# Nanobody design against twitching motility protein PilT

Target, PilT: MVQIIAGRKGKGKTKFLLDKANEAIKNADGSVVYLDKSSKHMYELNNKIRLINVSDYPIDSPEGFIGFISGIISQDRDLESLFLDSFLKVAALEGEDMTSTIDILEKISEKYKIHFILSVSADKEELPESVKKNVIIAL

Starting nanobody, numbered sequentially along the chain: DVQLVESGGGLVQPGGSLRLSCAASESVISRLIIAWYRQGPGEQRELVAVIISDRLLLYADSVKGRFTISRDNAKNMVYLLMSNLRPEDTAVYYCNRPGLGPWGQGTQVTVSS

Predicted complex (target, then binder):
Amino acid sequence: MVQIIAGRKGKGKTKFLLDKANEAIKNADGSVVYLDKSSKHMYELNNKIRLINVSDYPIDSPEGFIGFISGIISQDRDLESLFLDSFLKVAALEGEDMTSTIDILEKISEKYKIHFILSVSADKEELPESVKKNVIIAL
Amino acid sequence: DVQLVESGGGLVQPGGSLRLSCAASESVISRLIIAWYRQGPGEQRELVAVIISDRLLLYADSVKGRFTISRDNAKNMVYLLMSNLRPEDTAVYYCNRPGLGPWGQGTQVTVSS
């Protein structure tokens, strides 16, 4: 399942994402991973959550992002959920069509039983029609 | 700068088979993530299959069990083997690196009796 927290910058998306990650670890049988472009929220996450700072990695494209996600999965057979802060920036999708990348994440989720929760810096109305169904919180 | 060219489309009867080819301009196909998409008349382009690695292949539900994506590193090719074709598989088929670059011309597949 791929779920989206949508809203423009400054609307509190990161707060909801952190809260959902901290809730998810309480009931997790597998591992919980949080991807961020910095480590500034490290102390707001339960210490059992694995924070990955992606700013040090050369993710220059949506293809590169998909490869990076696949690498995390290959190293962690118990991965249960993956929280992505700043999804458009991390996946190199700013100003680009996210539909293909979301479709691929859905197929990864189905095959590996991984729950993806994405923070997307856009109003729900700005999202592609096929992606609007993934929005769980519109801020 | 890697270019991808689709080929192998054609007219086929229902129940038939066809193999599409995606050729890369450089000998790097083993390092690329390649996805097949299709666009039927008046429809939006949809994902059909993805090869992320030799061990990680993804399919749309509508083609699961009928289509097989594969890679031949020696020939620098990705293939889409389509079996048990149906009229609803009629579309222009494209291969691309997910989220990158302009779409190629594609290759037409027509399933008609």
């Amino acid at each position: 399942m791929v779920q989206i927290i949508a809203g423009r910058k400054g609307k509190g998306k990161t707060k909801f994402l952190l809260d959902k990650a901290n809730e998810a670890i309480k009931n997790a049988d597998g591992s919980v991973v949080y991807l961020d472009k910095s480590s500034k929220h490290m102390y707001e996450l339960n210490n059992k959550i694995r924070l990955i700072n992606v700013s040090d990695y050369p993710i220059d494209s949506p293809e590169g992002f998909i490869g990076f996600i696949s690498g995390i999965i290959s190293q962690d057979r118990d991965l249960e959920s993956l929280f992505l802060d700043s999804f458009l920036k991390v996946a190199a999708l700013e100003g680009e069509d996210m539909t293909s990348t979301i479709d691929i994440l859905e197929k990864i989720s189905e095959k590996y039983k991984i729950h993806f929760i994405l923070s997307v810096s856009a109003d729900k109305e700005e999202l592609p029609e096929s992606v609007k169904k993934n929005v769980i919180i519109a801020l | 700068d890697v270019q991808l060219v689709e080929s192998g489309g054609g007219l086929v009867q229902p129940g038939g088979s066809l193999r599409l080819s995606c050729a890369a301009s450089e000998s790097v196909i083993s390092r690329l993530i390649i996805a097949w998409y299709r666009q039927g008349p008046g429809e939006q382009r949809e994902l059909v299959a993805v090869i992320i690695s030799d061990r990680l292949l993804l399919y749309a539900d509508s083609v699961k069990g009928r289509f097989t994506i594969s890679r031949d590193n020696a020939k620098n090719m990705v293939y889409l083997l389509m079996s048990n074709l149906r009229p609803e598989d009629t579309a222009v088929y494209y291969c691309n690196r997910p989220g990158l670059g302009p779409w190629g011309q594609g290759t037409q597949v027509t399933v008609s009796s």

Nothing here is measured: every structure and every effect on binding is a model's prediction.

## Round 1: G99N

Problem: How does the replacement G99N, in CDR3, affect the starting design?

Solution: Predicted affinity falls. G99 only grazes the target's P62 and S100, and with asparagine the model finds no reliable pose. There may be little room for a side chain, or the loop may need glycine's flexibility. The starting design remains the incumbent.

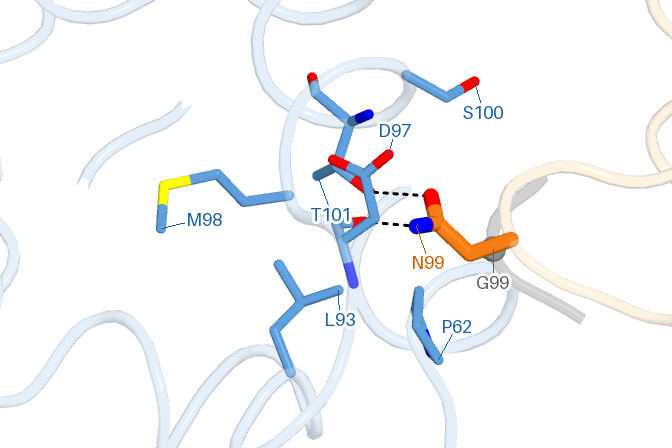
G99N near the target's P62, S100 and T101, with the old side chain gray, the new one orange and target residues blue. The close-ups each come from a single predicted structure, whose polar contacts are dashed; the text goes by what most predictions agree on, which may be fewer bonds.

## Round 2: G101R

Problem: What follows when G101, also in CDR3, becomes arginine?

Solution: The variant is a better predicted binder and becomes the incumbent. Glycine makes no lasting contact, whereas the long, positive arginine forms a salt bridge with the target's D97. That pairing plausibly outweighs the loss of a backbone hydrogen bond between the binder's P98 and the target's E63.

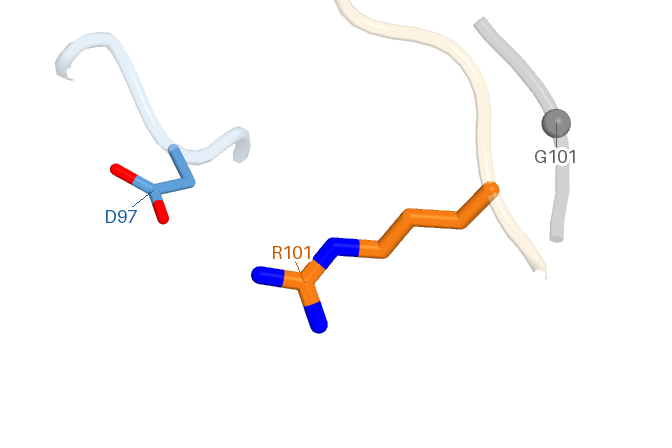
G101R with the target's D97.

## Round 3: I33N and R97H

Problem: How do I33N in CDR1 and R97H in CDR3 fare together?

Solution: The pair is predicted to diminish binding sharply and is dropped. I33 lies against the target's E63 and I66, with a backbone hydrogen bond to E63, while the binder's R97 forms a salt bridge with that same glutamate. Asparagine is more polar than isoleucine, and histidine is shorter than arginine and mostly uncharged. No dependable pose emerges, and either replacement could be responsible.

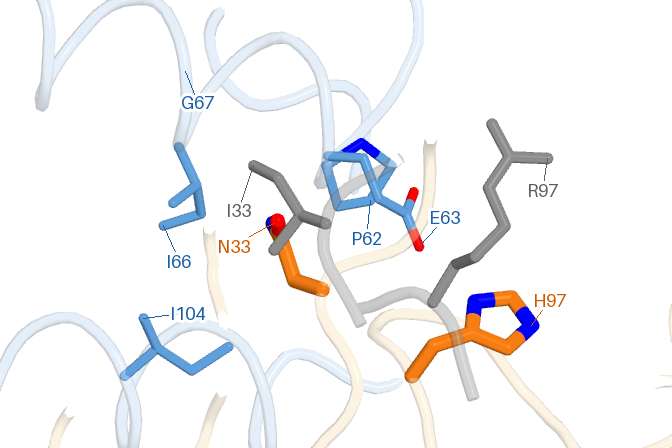
I33N and R97H near the target's E63, I66 and I104.

## Round 4: S30G, S53T and R55E

Problem: What is the effect of S30G in CDR1 with S53T and R55E in CDR2?

Solution: Predicted affinity rises, and all three enter the incumbent. None of these positions holds a steady contact with the target before or after, so contacts do not explain the gain. Loop shape or overall charge might contribute, but no single replacement can take the credit.

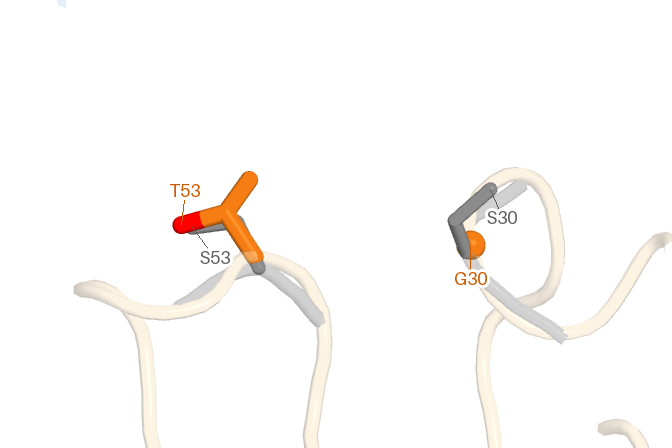
S30G and S53T, with no target residue close enough to draw.

## Round 5: L57F, L58A and Y59R

Problem: What happens when a stretch of CDR2 receives L57F, L58A and Y59R?

Solution: By the model, this variant is far less likely to bind, so the incumbent stays. L57 makes a backbone hydrogen bond to the target's K111, L58 nestles against K107, I108 and K111, and Y59 brushes K107. The variant has no trustworthy pose. Alanine removes most of the leucine's nonpolar surface and arginine brings positive charge near a lysine, though these possible causes cannot be separated.

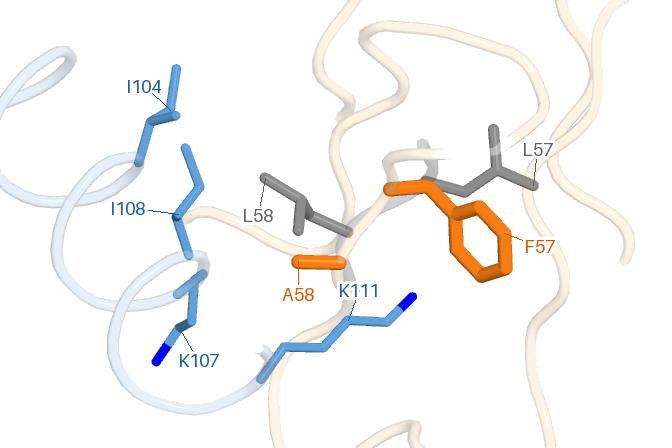
L58A and L57F beside the target's K107, I108 and K111.

## Round 6: D54E and L56M

Problem: How does the design respond to D54E and L56M in CDR2?

Solution: The pair is predicted to boost binding and is carried forward. L56 rests on the target's Y112; the longer, more flexible methionine keeps that contact and also reaches S70. Position 54 has no persistent contact with either side chain. Methionine's wider reach is a reasonable explanation, but it is not tested alone.

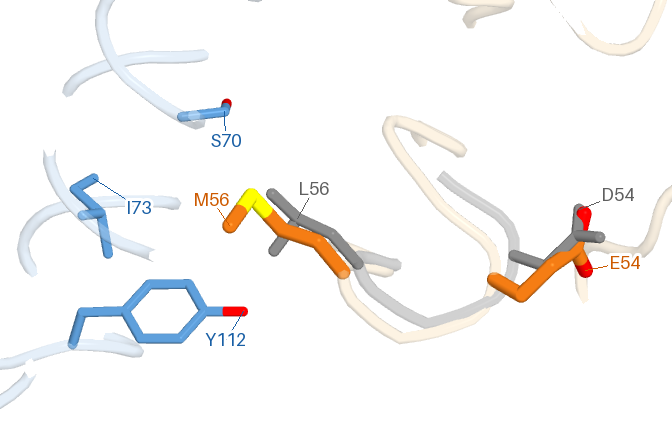
L56M and D54E with the target's S70, I73 and Y112.

## Round 7: I33L, L58A and P98A

Problem: What do I33L, L58A and P98A, one in each CDR, do together?

Solution: They give a much poorer predicted binder, which is discarded. The original side chains cover nonpolar parts of the target's helices: I33 meets I66, L58 meets I108, and P98 meets I104 as well as E63. The model cannot place the variant with confidence. The alanines offer less surface and leucine branches differently from isoleucine, so any of them might spoil the fit.

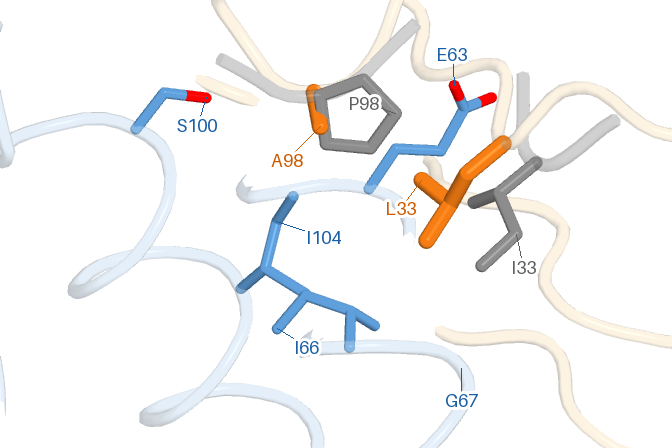
I33L and P98A near the target's E63, I66 and I104.

## Round 8: I34V

Problem: Does shortening I34 to valine in CDR1 matter?

Solution: Predicted affinity is essentially unchanged, and the incumbent keeps I34. Neither side chain engages the target steadily, which may be why removing a methyl group is tolerated. Elsewhere, the binder's R101 regains a salt bridge with the target's D97, without evident benefit.

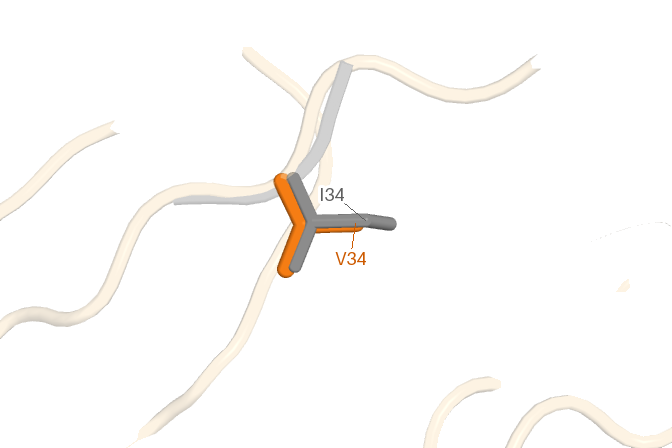
I34V, with no target residue near enough to be shown.

## Round 9: L57I, Y59H and R97H

Problem: How do L57I and Y59H in CDR2 combine with R97H in CDR3?

Solution: Predicted affinity falls steeply, and none is kept. The replacements involve both ends of the interface: L57 and Y59 lie by the target's K111 and K107, while R97 pairs with E63. With no reliable pose, new contacts cannot be read. R97H is shared with round 3, making it a suspect, although here too it has company.

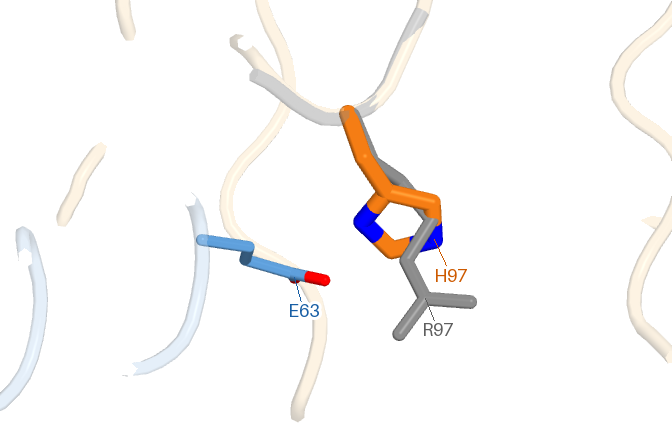
R97H near the target's E63, with the variant laid onto the earlier design's pose.

## Round 10: I33D and L58I

Problem: What comes of pairing I33D in CDR1 with L58I in CDR2?

Solution: The model rates the variant far less likely to bind, and the incumbent stands. Aspartate would put negative charge where I33 meets the target's acidic E63 and nonpolar I66. Isoleucine at 58 stays nonpolar but changes the shape offered to K107, I108 and K111. No convincing pose is found; charge repulsion is a plausible cause, but L58I may contribute.

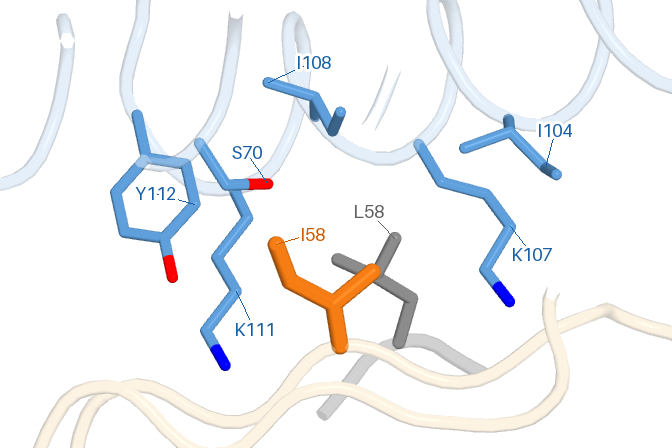
L58I among the target's K107, I108 and K111.

## Round 11: L57Y and G99S

Problem: What is the outcome of L57Y in CDR2 with G99S in CDR3?

Solution: This is a far poorer predicted binder and is set aside. Tyrosine preserves the backbone hydrogen bond to the target's K111. Serine presses on P62, which glycine only skims, and hydrogen bonds to the target's T101. However, the binder's framework residue D61 loses its salt bridge with K107. The new contacts may come at the cost of shifting the binder, though neither replacement is isolated.

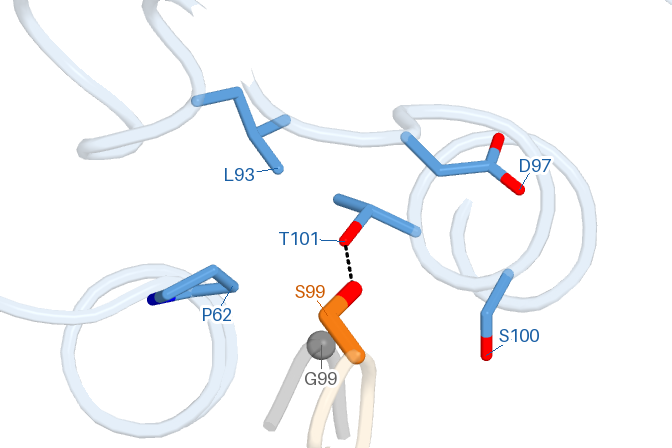
G99S near the target's P62, S100 and T101.

## Round 12: R97H

Problem: What does R97H do on its own?

Solution: It is predicted to diminish binding severely, so arginine stays. R97 both lies along the target's E63 and pairs with its charge; with histidine, the model settles on no dependable pose. Arginine's reach and positive charge therefore appear central. This replacement could by itself account for the losses in rounds 3 and 9, which leaves its companions there unjudged.

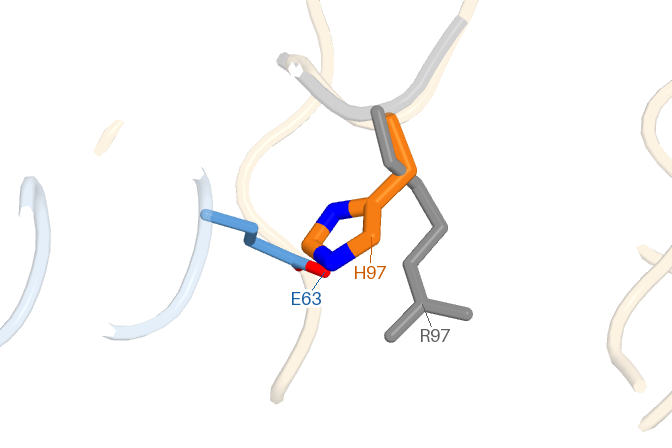
R97H and the target's E63, with the variant superimposed on the earlier design's pose.

## Round 13: L57W

Problem: How does tryptophan fare in place of L57 in CDR2?

Solution: Predicted affinity falls, and leucine is retained. The backbone hydrogen bond to the target's K111 survives, as it does with tyrosine, and the large ring adds no contact. The contacts thus leave the decline unexplained.

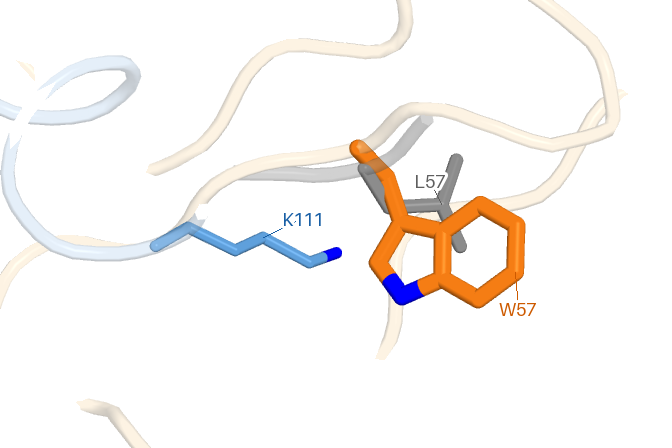
L57W beside the target's K111.

## Round 14: I33F, R97M and R101K

Problem: What results from I33F in CDR1 with R97M and R101K in CDR3?

Solution: The variant is much less likely to bind, by the model, and is not adopted. Phenylalanine adds bulk where I33 meets the target's E63 and I66. Methionine is long but cannot replace R97's salt bridge to E63. Lysine keeps the charge of R101, which in the incumbent pairs with the target's E96. No credible pose appears; losing the charge at 97 is a likely, though unisolated, cause.

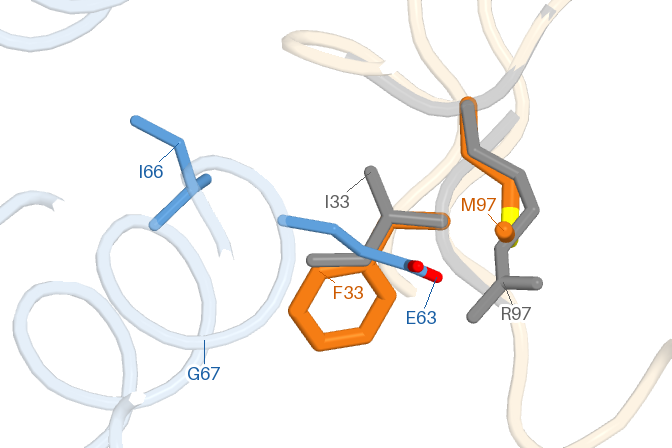
I33F and R97M near the target's E63 and I66, with the variant laid onto the earlier design's pose.

## Round 15: P98Y

Problem: What happens when P98 in CDR3 becomes tyrosine?

Solution: Predicted affinity falls a long way, so proline stays. Proline sits against the target's E63 and I104; tyrosine instead contacts S100, D103 and I104 and hydrogen bonds to D103. Meanwhile the binder's framework Y37 loses its hydrogen bond to S100, and L47 leaves D103 and I104 for K107. The ring seems to win its contacts by displacing the framework.

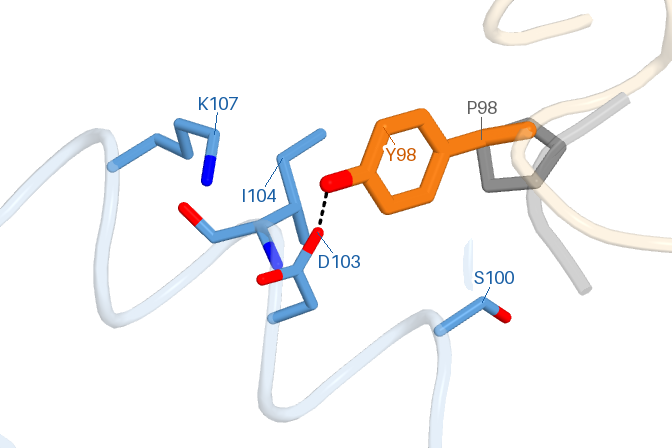
P98Y with the target's S100, D103, I104 and K107, the old binder laid onto the new pose.

## Round 16: I33V and R97G

Problem: How does the design take I33V in CDR1 and R97G in CDR3?

Solution: It becomes a much poorer predicted binder, and the incumbent holds. Valine still touches the target's E63 and I66 but lacks the backbone hydrogen bond. Glycine gives up the salt bridge to E63 and merely grazes S100. Elsewhere, the binder's P98 picks up P62, L47 trades I104 for K107, and D61 loses its salt bridge with K107. A loosened hold on E63 may let the whole binder slip.

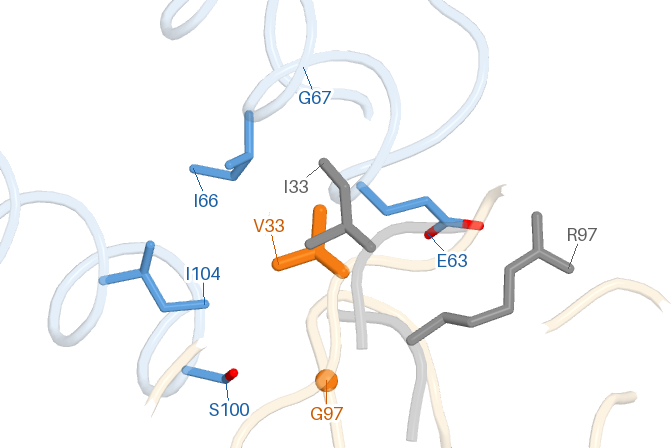
I33V and R97G near the target's E63, I66 and S100.

## Round 17: L32V, E55D and R97V

Problem: What is the combined effect of L32V in CDR1, E55D in CDR2 and R97V in CDR3?

Solution: The set is predicted to diminish binding greatly and is rejected. L32 and E55 have only glancing contact with the target's E63 and Y112, respectively, whereas R97 supplies the salt bridge to E63, which short, neutral valine cannot form. The pose becomes uncertain. R97V is the likeliest cause by inference, since every variant lacking that arginine fares badly.

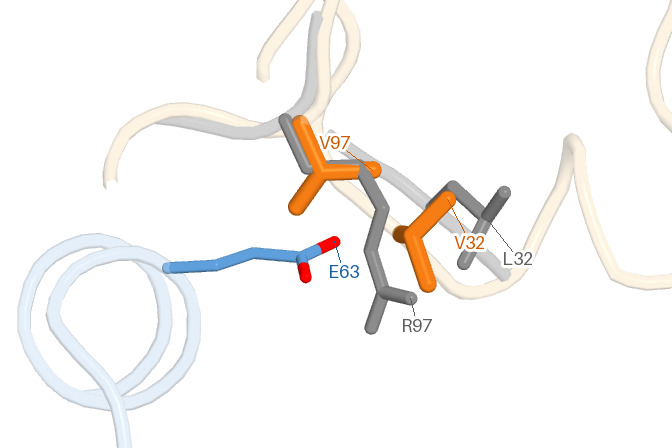
R97V and L32V near the target's E63, with the variant overlaid on the earlier design's pose.

## What PilT wants from a binder

The best design is the incumbent from round 6, carrying S30G, S53T, D54E, R55E, L56M and G101R. It is a far better predicted binder than the start, with a confidently modelled interface.

Final sequence: DVQLVESGGGLVQPGGSLRLSCAASESVIGRLIIAWYRQGPGEQRELVAVIITEEMLLYADSVKGRFTISRDNAKNMVYLLMSNLRPEDTAVYYCNRPGLRPWGQGTQVTVSS

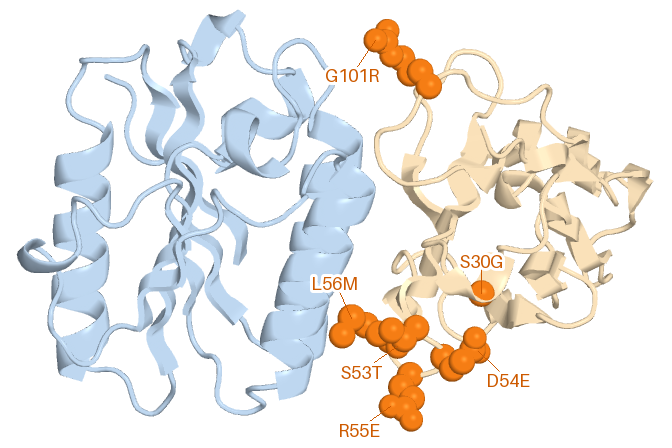
The final complex, with the target pale blue, the binder pale orange and side chains that differ from the start as orange spheres.

The predictions favor nonpolar side chains over the target's helices: the binder's I33 and I52 on I66; L47, V50 and P98 on I104; L58 on I108 and the neighboring lysines; and M56 on S70 and Y112. Most of this rests on modelled contacts and combined replacements rather than single tests.

Around that core, they favor complementary charges: above all the binder's R97 against E63, along with R101 toward the acidic E96 and D97, and D61 against K107, despite the like-charged E110 nearby. Hydrogen bonds from the binder's Y37 to S100, and through the backbone from I33 to E63 and L57 to K111, complete the interface.

The predictions argue against replacing R97, putting a bulky ring at 57 or 98, or giving G99 a side chain; with less certainty, they also favor leaving I33 and L58 alone. Gains come from changes at the rim or away from the interface, while new contacts that coincide with lost framework contacts bring lower predicted affinity.